# A minibinder against a Petrotogaceae S4 domain

An arginine in a loop of the target is the landmark of this site, and the starting binder surrounds it with acidic, polar and aromatic side chains. The target is an RNA-binding S4 domain-containing protein from Petrotogaceae, and the binder is a 76-residue helical miniprotein.

Target sequence: MRLDKFLMNSKIVKRRVLAHDLCEGGKVKKNEKILKPSYKLKENDLITIELANRVITIKIKENTSFEILKEHRK

Starting binder: STEEERDELLEVYSQIFREIKASGLEGEIDESMFNSIDDAFNDYDEDDEARNRRVLKRLRRLLRRLRRAFLKALRQ

Predicted structure:
Amino acid sequence: MRLDKFLMNSKIVKRRVLAHDLCEGGKVKKNEKILKPSYKLKENDLITIELANRVITIKIKENTSFEILKEHRK
Amino acid sequence: STEEERDELLEVYSQIFREIKASGLEGEIDESMFNSIDDAFNDYDEDDEARNRRVLKRLRRLLRRLRRAFLKALRQ
């Protein structure tokens, strides 16, 4: 699944355009590498997402479900 | 290609959304219009060329409607 589609479908962001802008703003990373909206998610990916008020780290699970591993407020 | 058009339409959506927010008019646009566009983009990512062509036609129509709704709100 594309990263931007996942971000909307998982309800981490409300709109496809917000997912797109989050990625284009360099706010979504794997191993300190910025991910493009078109990145194809893989099971066990560890993704760090910088949101407006918090930063979360998630692990991608089977069928693109996810588990929040870390969360802290900014 | 259909993939190129999808990316172009996402850019069009981004530009319209940015203009709506900059104008302070997001509350004047029916939320269902945004939901319909988001649902259509969700339908595209399937591995089905005929479906993707139909989805792109729908996206073009929905984005035209969104732009018209925005222009109407600007003129109030």

The structures and the effects reported here all come from computational prediction, with nothing measured. Each trial mutates the best design so far, which I call the template. Binder helix 2 runs past that arginine, the target's Arg15, while helix 1 faces the target's Arg2, Val17, Leu18 and His20.

## Binder position 42 and the aromatics of helix 1

Trial 1 is Asn42→Thr. In helix 2, Asn42 hydrogen-bonds to the target's Asn9, rests against Met8 and makes a backbone hydrogen bond with Lys5. For this variant, binding probably deteriorates. The model cannot place it reliably; perhaps the shorter, branched threonine fails to reach Asn9.

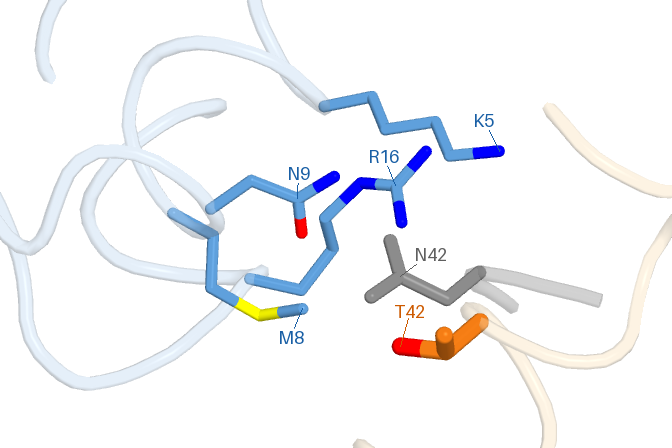
Asn42→Thr beside target Lys5, Met8, Asn9 and Arg16, with the old side chain gray, the new one orange and target residues blue. Only one of the repeated predictions is pictured each time, with dashes for its possible hydrogen bonds; the text follows the consensus of the predictions, so the two can differ.

Trial 2 is Tyr13→Val/Asn42→Gln, replacing a helix 1 ring that lies against the target's Val17 and lengthening the amide that meets Asn9. Seemingly, the variant's predicted affinity is lower than the template's. No dependable pose emerges, and either mutation could be responsible.

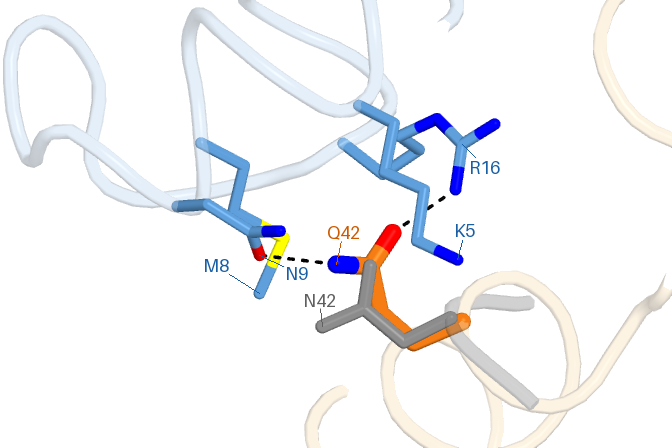
Asn42→Gln with target Lys5, Met8, Asn9 and Arg16.

Trial 3 is Tyr13→Lys/Glu31→Leu. Tyr13 covers the target's Val17, and Glu31 in helix 2 forms salt bridges with its Lys14 and Arg15. The pair is predicted to leave the binder far less able to bind. The pose is uncertain, but adding a positive charge and removing a negative one plausibly suits this basic surface poorly.

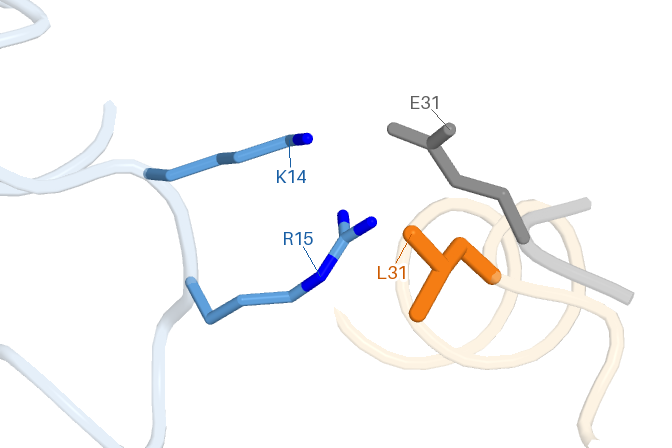
Glu31→Leu laid onto the earlier design's pose, with target Lys14 and Arg15.

Trial 4 is Phe17→Met, at a helix 1 ring touching the target's Val17 and Leu18. By the model's reckoning, this is a much weaker binder than the template. It has no settled pose. Methionine is hydrophobic too, so I suspect the broad, rigid shape of phenylalanine matters.

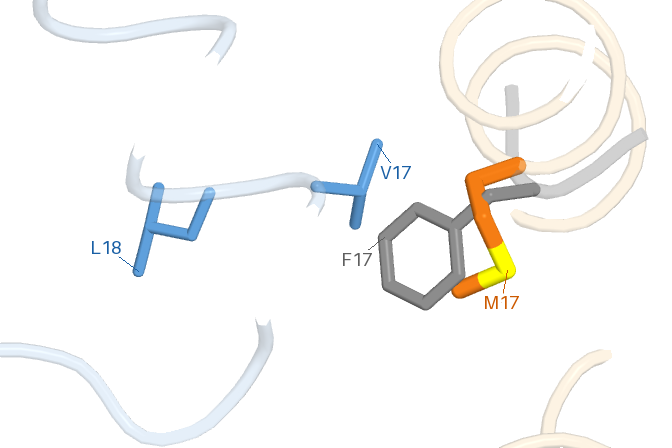
Phe17→Met with target Val17 and Leu18.

## Around the target's Arg15 and Arg16

Trial 5 is Arg18→Lys/Phe34→Leu. Arg18 in helix 1 has no lasting target contact, while Phe34 in helix 2 lies against the target's Arg15. The variant is predicted to engage the target more strongly, and it becomes the template. Leu34 keeps the Arg15 contact, and Lys18 just grazes the target's Asp21. Leucine may fit the arginine's aliphatic stem better, though neither mutation is tested alone.

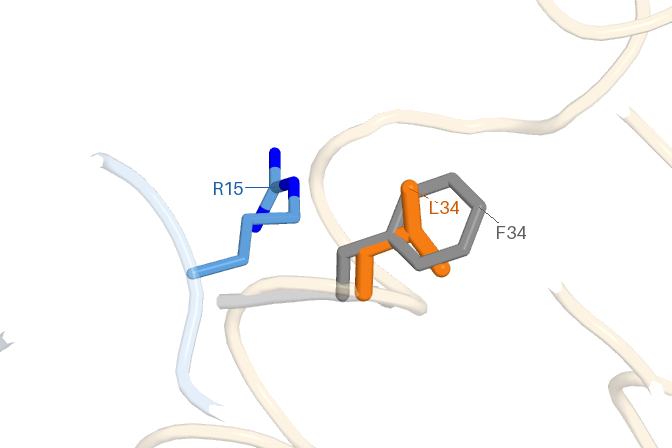
Phe34→Leu with target Arg15.

Trial 6 is Glu31→Gly/Phe41→Trp, both in helix 2. Glu31 pairs with the target's Lys14 and Arg15, while Phe41 packs against its Arg16 and makes a backbone hydrogen bond there. Binding probably deteriorates sharply. With no trustworthy pose, lost charge, a loosened helix and an oversized ring all remain possible causes.

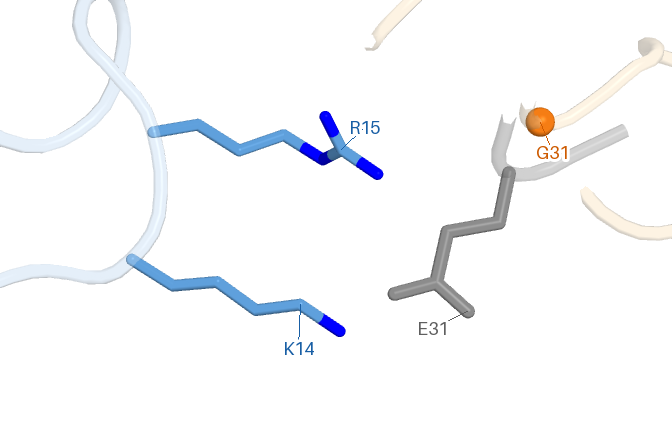
Glu31→Gly with target Lys14 and Arg15.

Trial 7 is Glu31→His, changing that same partner of Lys14 and Arg15 on its own. The predicted affinity is lower than the template's. His31 only brushes the target's Arg15, and the salt bridges are gone. This template may depend on them, since a mostly neutral histidine cannot supply the charge.

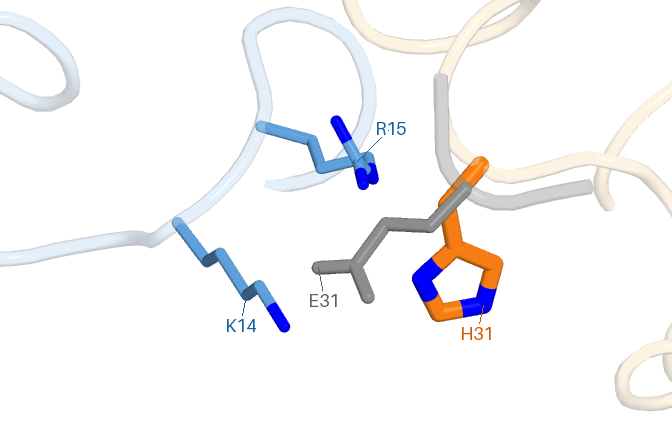
Glu31→His with target Lys14 and Arg15.

Trial 8 is Ser23→Ala/Asn35→Asp. Ser23 in helix 1 makes no steady target contact, and Asn35 in helix 2 hydrogen-bonds to the target's Arg15. The pair is expected to leave the binder better able to bind, and both mutations join the template. Asp35 now forms a salt bridge with Arg15, while Ala23 still has no regular partner. The added charge is the likelier explanation, although alanine could also stabilize its helix.

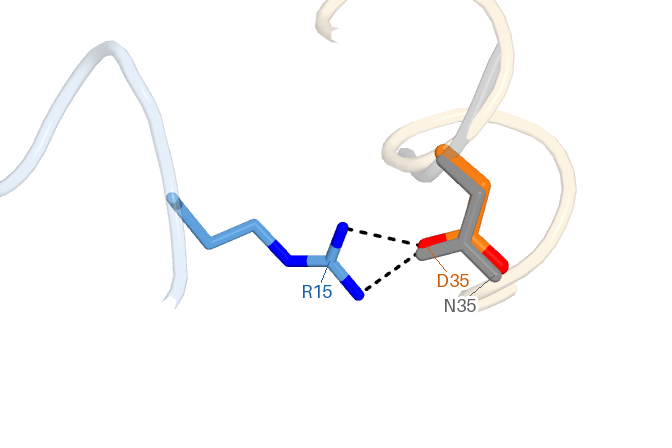
Asn35→Asp with target Arg15.

Trial 9 is Phe17→Trp/Asp38→Pro. Phe17 touches the target's Val17 and Leu18. Asp38, in helix 2, packs against the target's Met8 and Arg15, forms a salt bridge with Arg15 and hydrogen-bonds to the Arg16 backbone. By the model's reckoning, this is a far weaker binder, and its placement is unreliable. Proline removes the carboxylate and tends to disrupt helices, but the bulky tryptophan could contribute too.

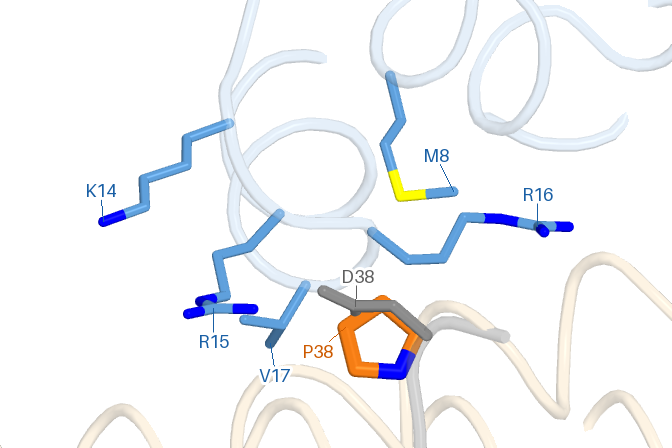
Asp38→Pro laid onto the earlier design's pose, with target Met8, Lys14, Arg15, Arg16 and Val17.

Trial 10 is Phe17→Ile/Asp38→Asn, altering the same ring over the target's Val17 and the same acid beside its Arg15. Predicted engagement is much weaker than the template's. Again there is no convincing pose. Asparagine keeps aspartate's shape without its charge, but since Phe17→Met alone is very costly, I cannot assign the loss to position 38.

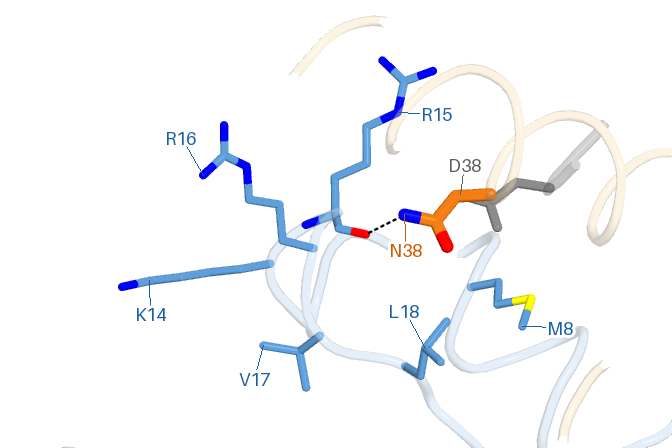
Asp38→Asn with target Met8 and Lys14 through Leu18.

## The N-terminal stretch of helix 1

Trial 11 is Arg6→Leu. The binder's Arg6 lies against the target's Arg2, putting like charges close together. Binding probably improves greatly, and this variant becomes the template. Leu6 still packs against Arg2, and the binder's Glu3 gains salt bridges with the target's Arg2 and Lys40, although Phe17 loses contact with Leu18. Removing the repulsion seems to let this end of the helix settle against the basic surface.

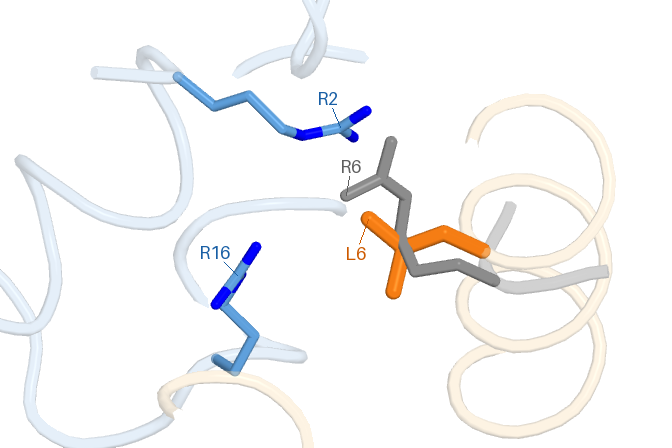
Arg6→Leu with target Arg2 and Arg16.

Trial 12 is Leu10→Gly, at a side chain resting on the target's His20. Seemingly, the predicted affinity is far lower than the template's. Gly10 hardly reaches His20. Glycine likely leaves a gap in the interface and may also make the helix less stable.

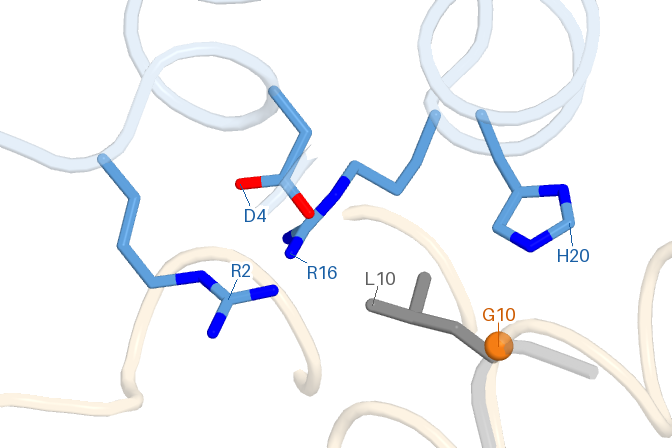
Leu10→Gly with target Arg2, Asp4, Arg16 and His20.

## The polar contacts along helix 2

Trial 13 is Asn42→Asp, at the amide touching the target's Lys5, Met8 and Asn9. The mutation is predicted to leave the binder about as able to bind, and the template stays. Asp42 keeps the hydrogen bonds with Lys5 and Asn9 but loses the Met8 packing. Size and hydrogen bonding appear to matter more here than charge.

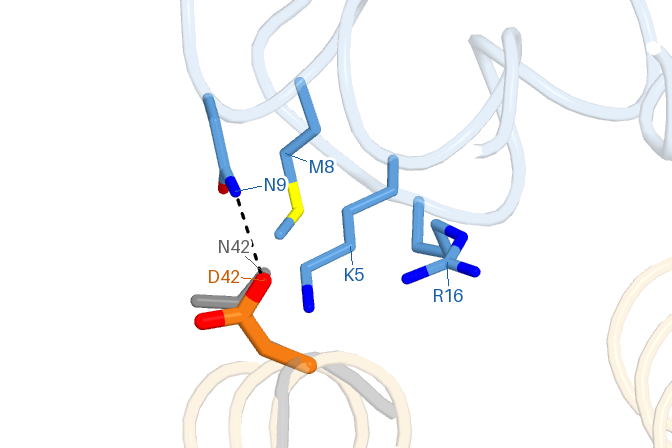
Asn42→Asp with target Lys5, Met8, Asn9 and Arg16.

Trial 14 is Glu3→Leu/Asp38→Pro. Glu3 in helix 1 pairs with the target's Arg2 and Lys40, and Asp38 contacts its Met8, Arg15 and Arg16. By the model's reckoning, the variant binds far more weakly. It cannot be placed with confidence. Both helices lose an interface acid and helix 2 acquires a proline, so the causes cannot be separated.

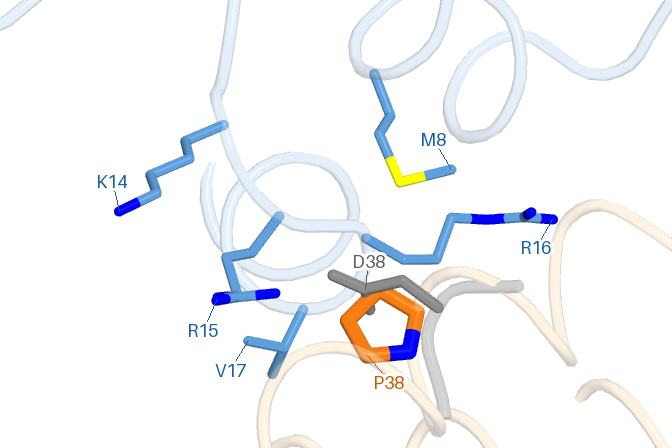
Asp38→Pro laid onto the earlier design's pose, with target Met8, Lys14, Arg15, Arg16 and Val17.

Trial 15 is Glu31→Tyr. In the current template, Glu31 forms a salt bridge with the target's Arg15 but no longer with Lys14. The variant is predicted to engage about as strongly, and the template is retained. Tyr31 makes only glancing contact with Arg15, much as histidine does, so the new contacts do not explain their different outcomes. Possibly Asp35 and Leu6, acquired in between, make this acid less necessary.

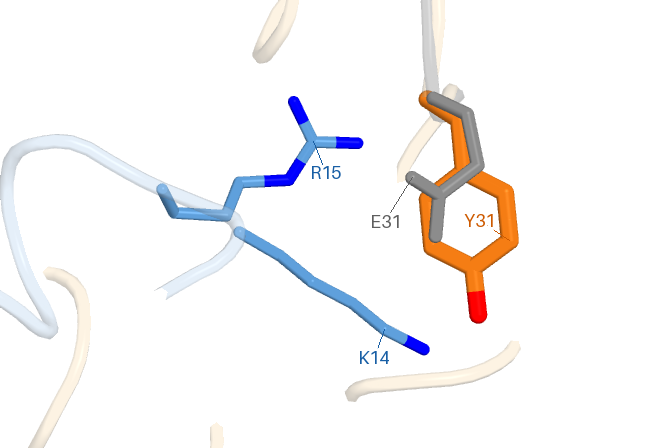
Glu31→Tyr with target Lys14 and Arg15.

Trial 16 is Asn42→Leu, replacing the hydrogen-bonding partner of the target's Asn9 and Lys5. Binding probably deteriorates severely. Leu42 packs against Lys5 and Met8, but the hydrogen bonds disappear. Leucine is close to asparagine in size, which suggests that polarity is what it lacks.

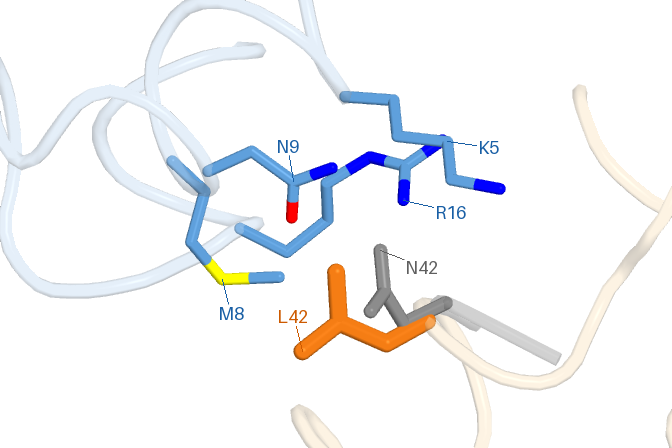
Asn42→Leu with target Lys5, Met8, Asn9 and Arg16.

## What the target wants from a binder

The best design comes from trial 11 and carries Arg6→Leu/Arg18→Lys/Ser23→Ala/Phe34→Leu/Asn35→Asp. Its interface is confidently modelled, and its predicted binding is far better than that of the starting design.

Final binder: STEEELDELLEVYSQIFKEIKAAGLEGEIDESMLDSIDDAFNDYDEDDEARNRRVLKRLRRLLRRLRRAFLKALRQ

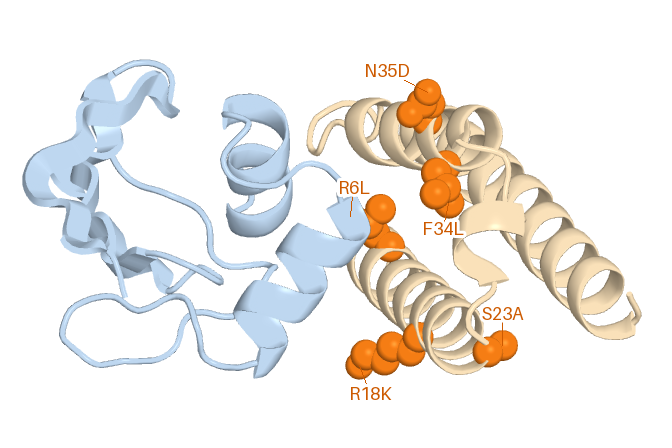
The whole final complex, with the target pale blue, the binder pale orange and side chains that differ from the start as orange spheres.

The predictions favor acids facing the target's basic residues, with nonpolar packing alongside. On helix 2, Asp35 and Asp38 pair with the target's Arg15, Leu34 lies against it, and Phe41 covers Arg16. These are only changed in combination, so their individual weights are uncertain. Glu31 also pairs with Arg15 but gives way to tyrosine in the final design at little predicted cost. Position 42 prefers asparagine or aspartate, which can hydrogen-bond to the target's Asn9.

On helix 1, the predictions favor leucine at position 6 against the target's Arg2, leucine at 10 against His20 and phenylalanine at 17 against Val17, which Tyr13 also covers. The binder's Glu3 and Asp7 pair with Arg2, and Glu3 and the loop residue Glu46 pair with Lys40.

The clearest things to avoid are a positive charge beside the target's Arg2, glycine at binder position 10, methionine at 17, and threonine or leucine at 42. Proline at 38 also looks risky, although it is never tested alone.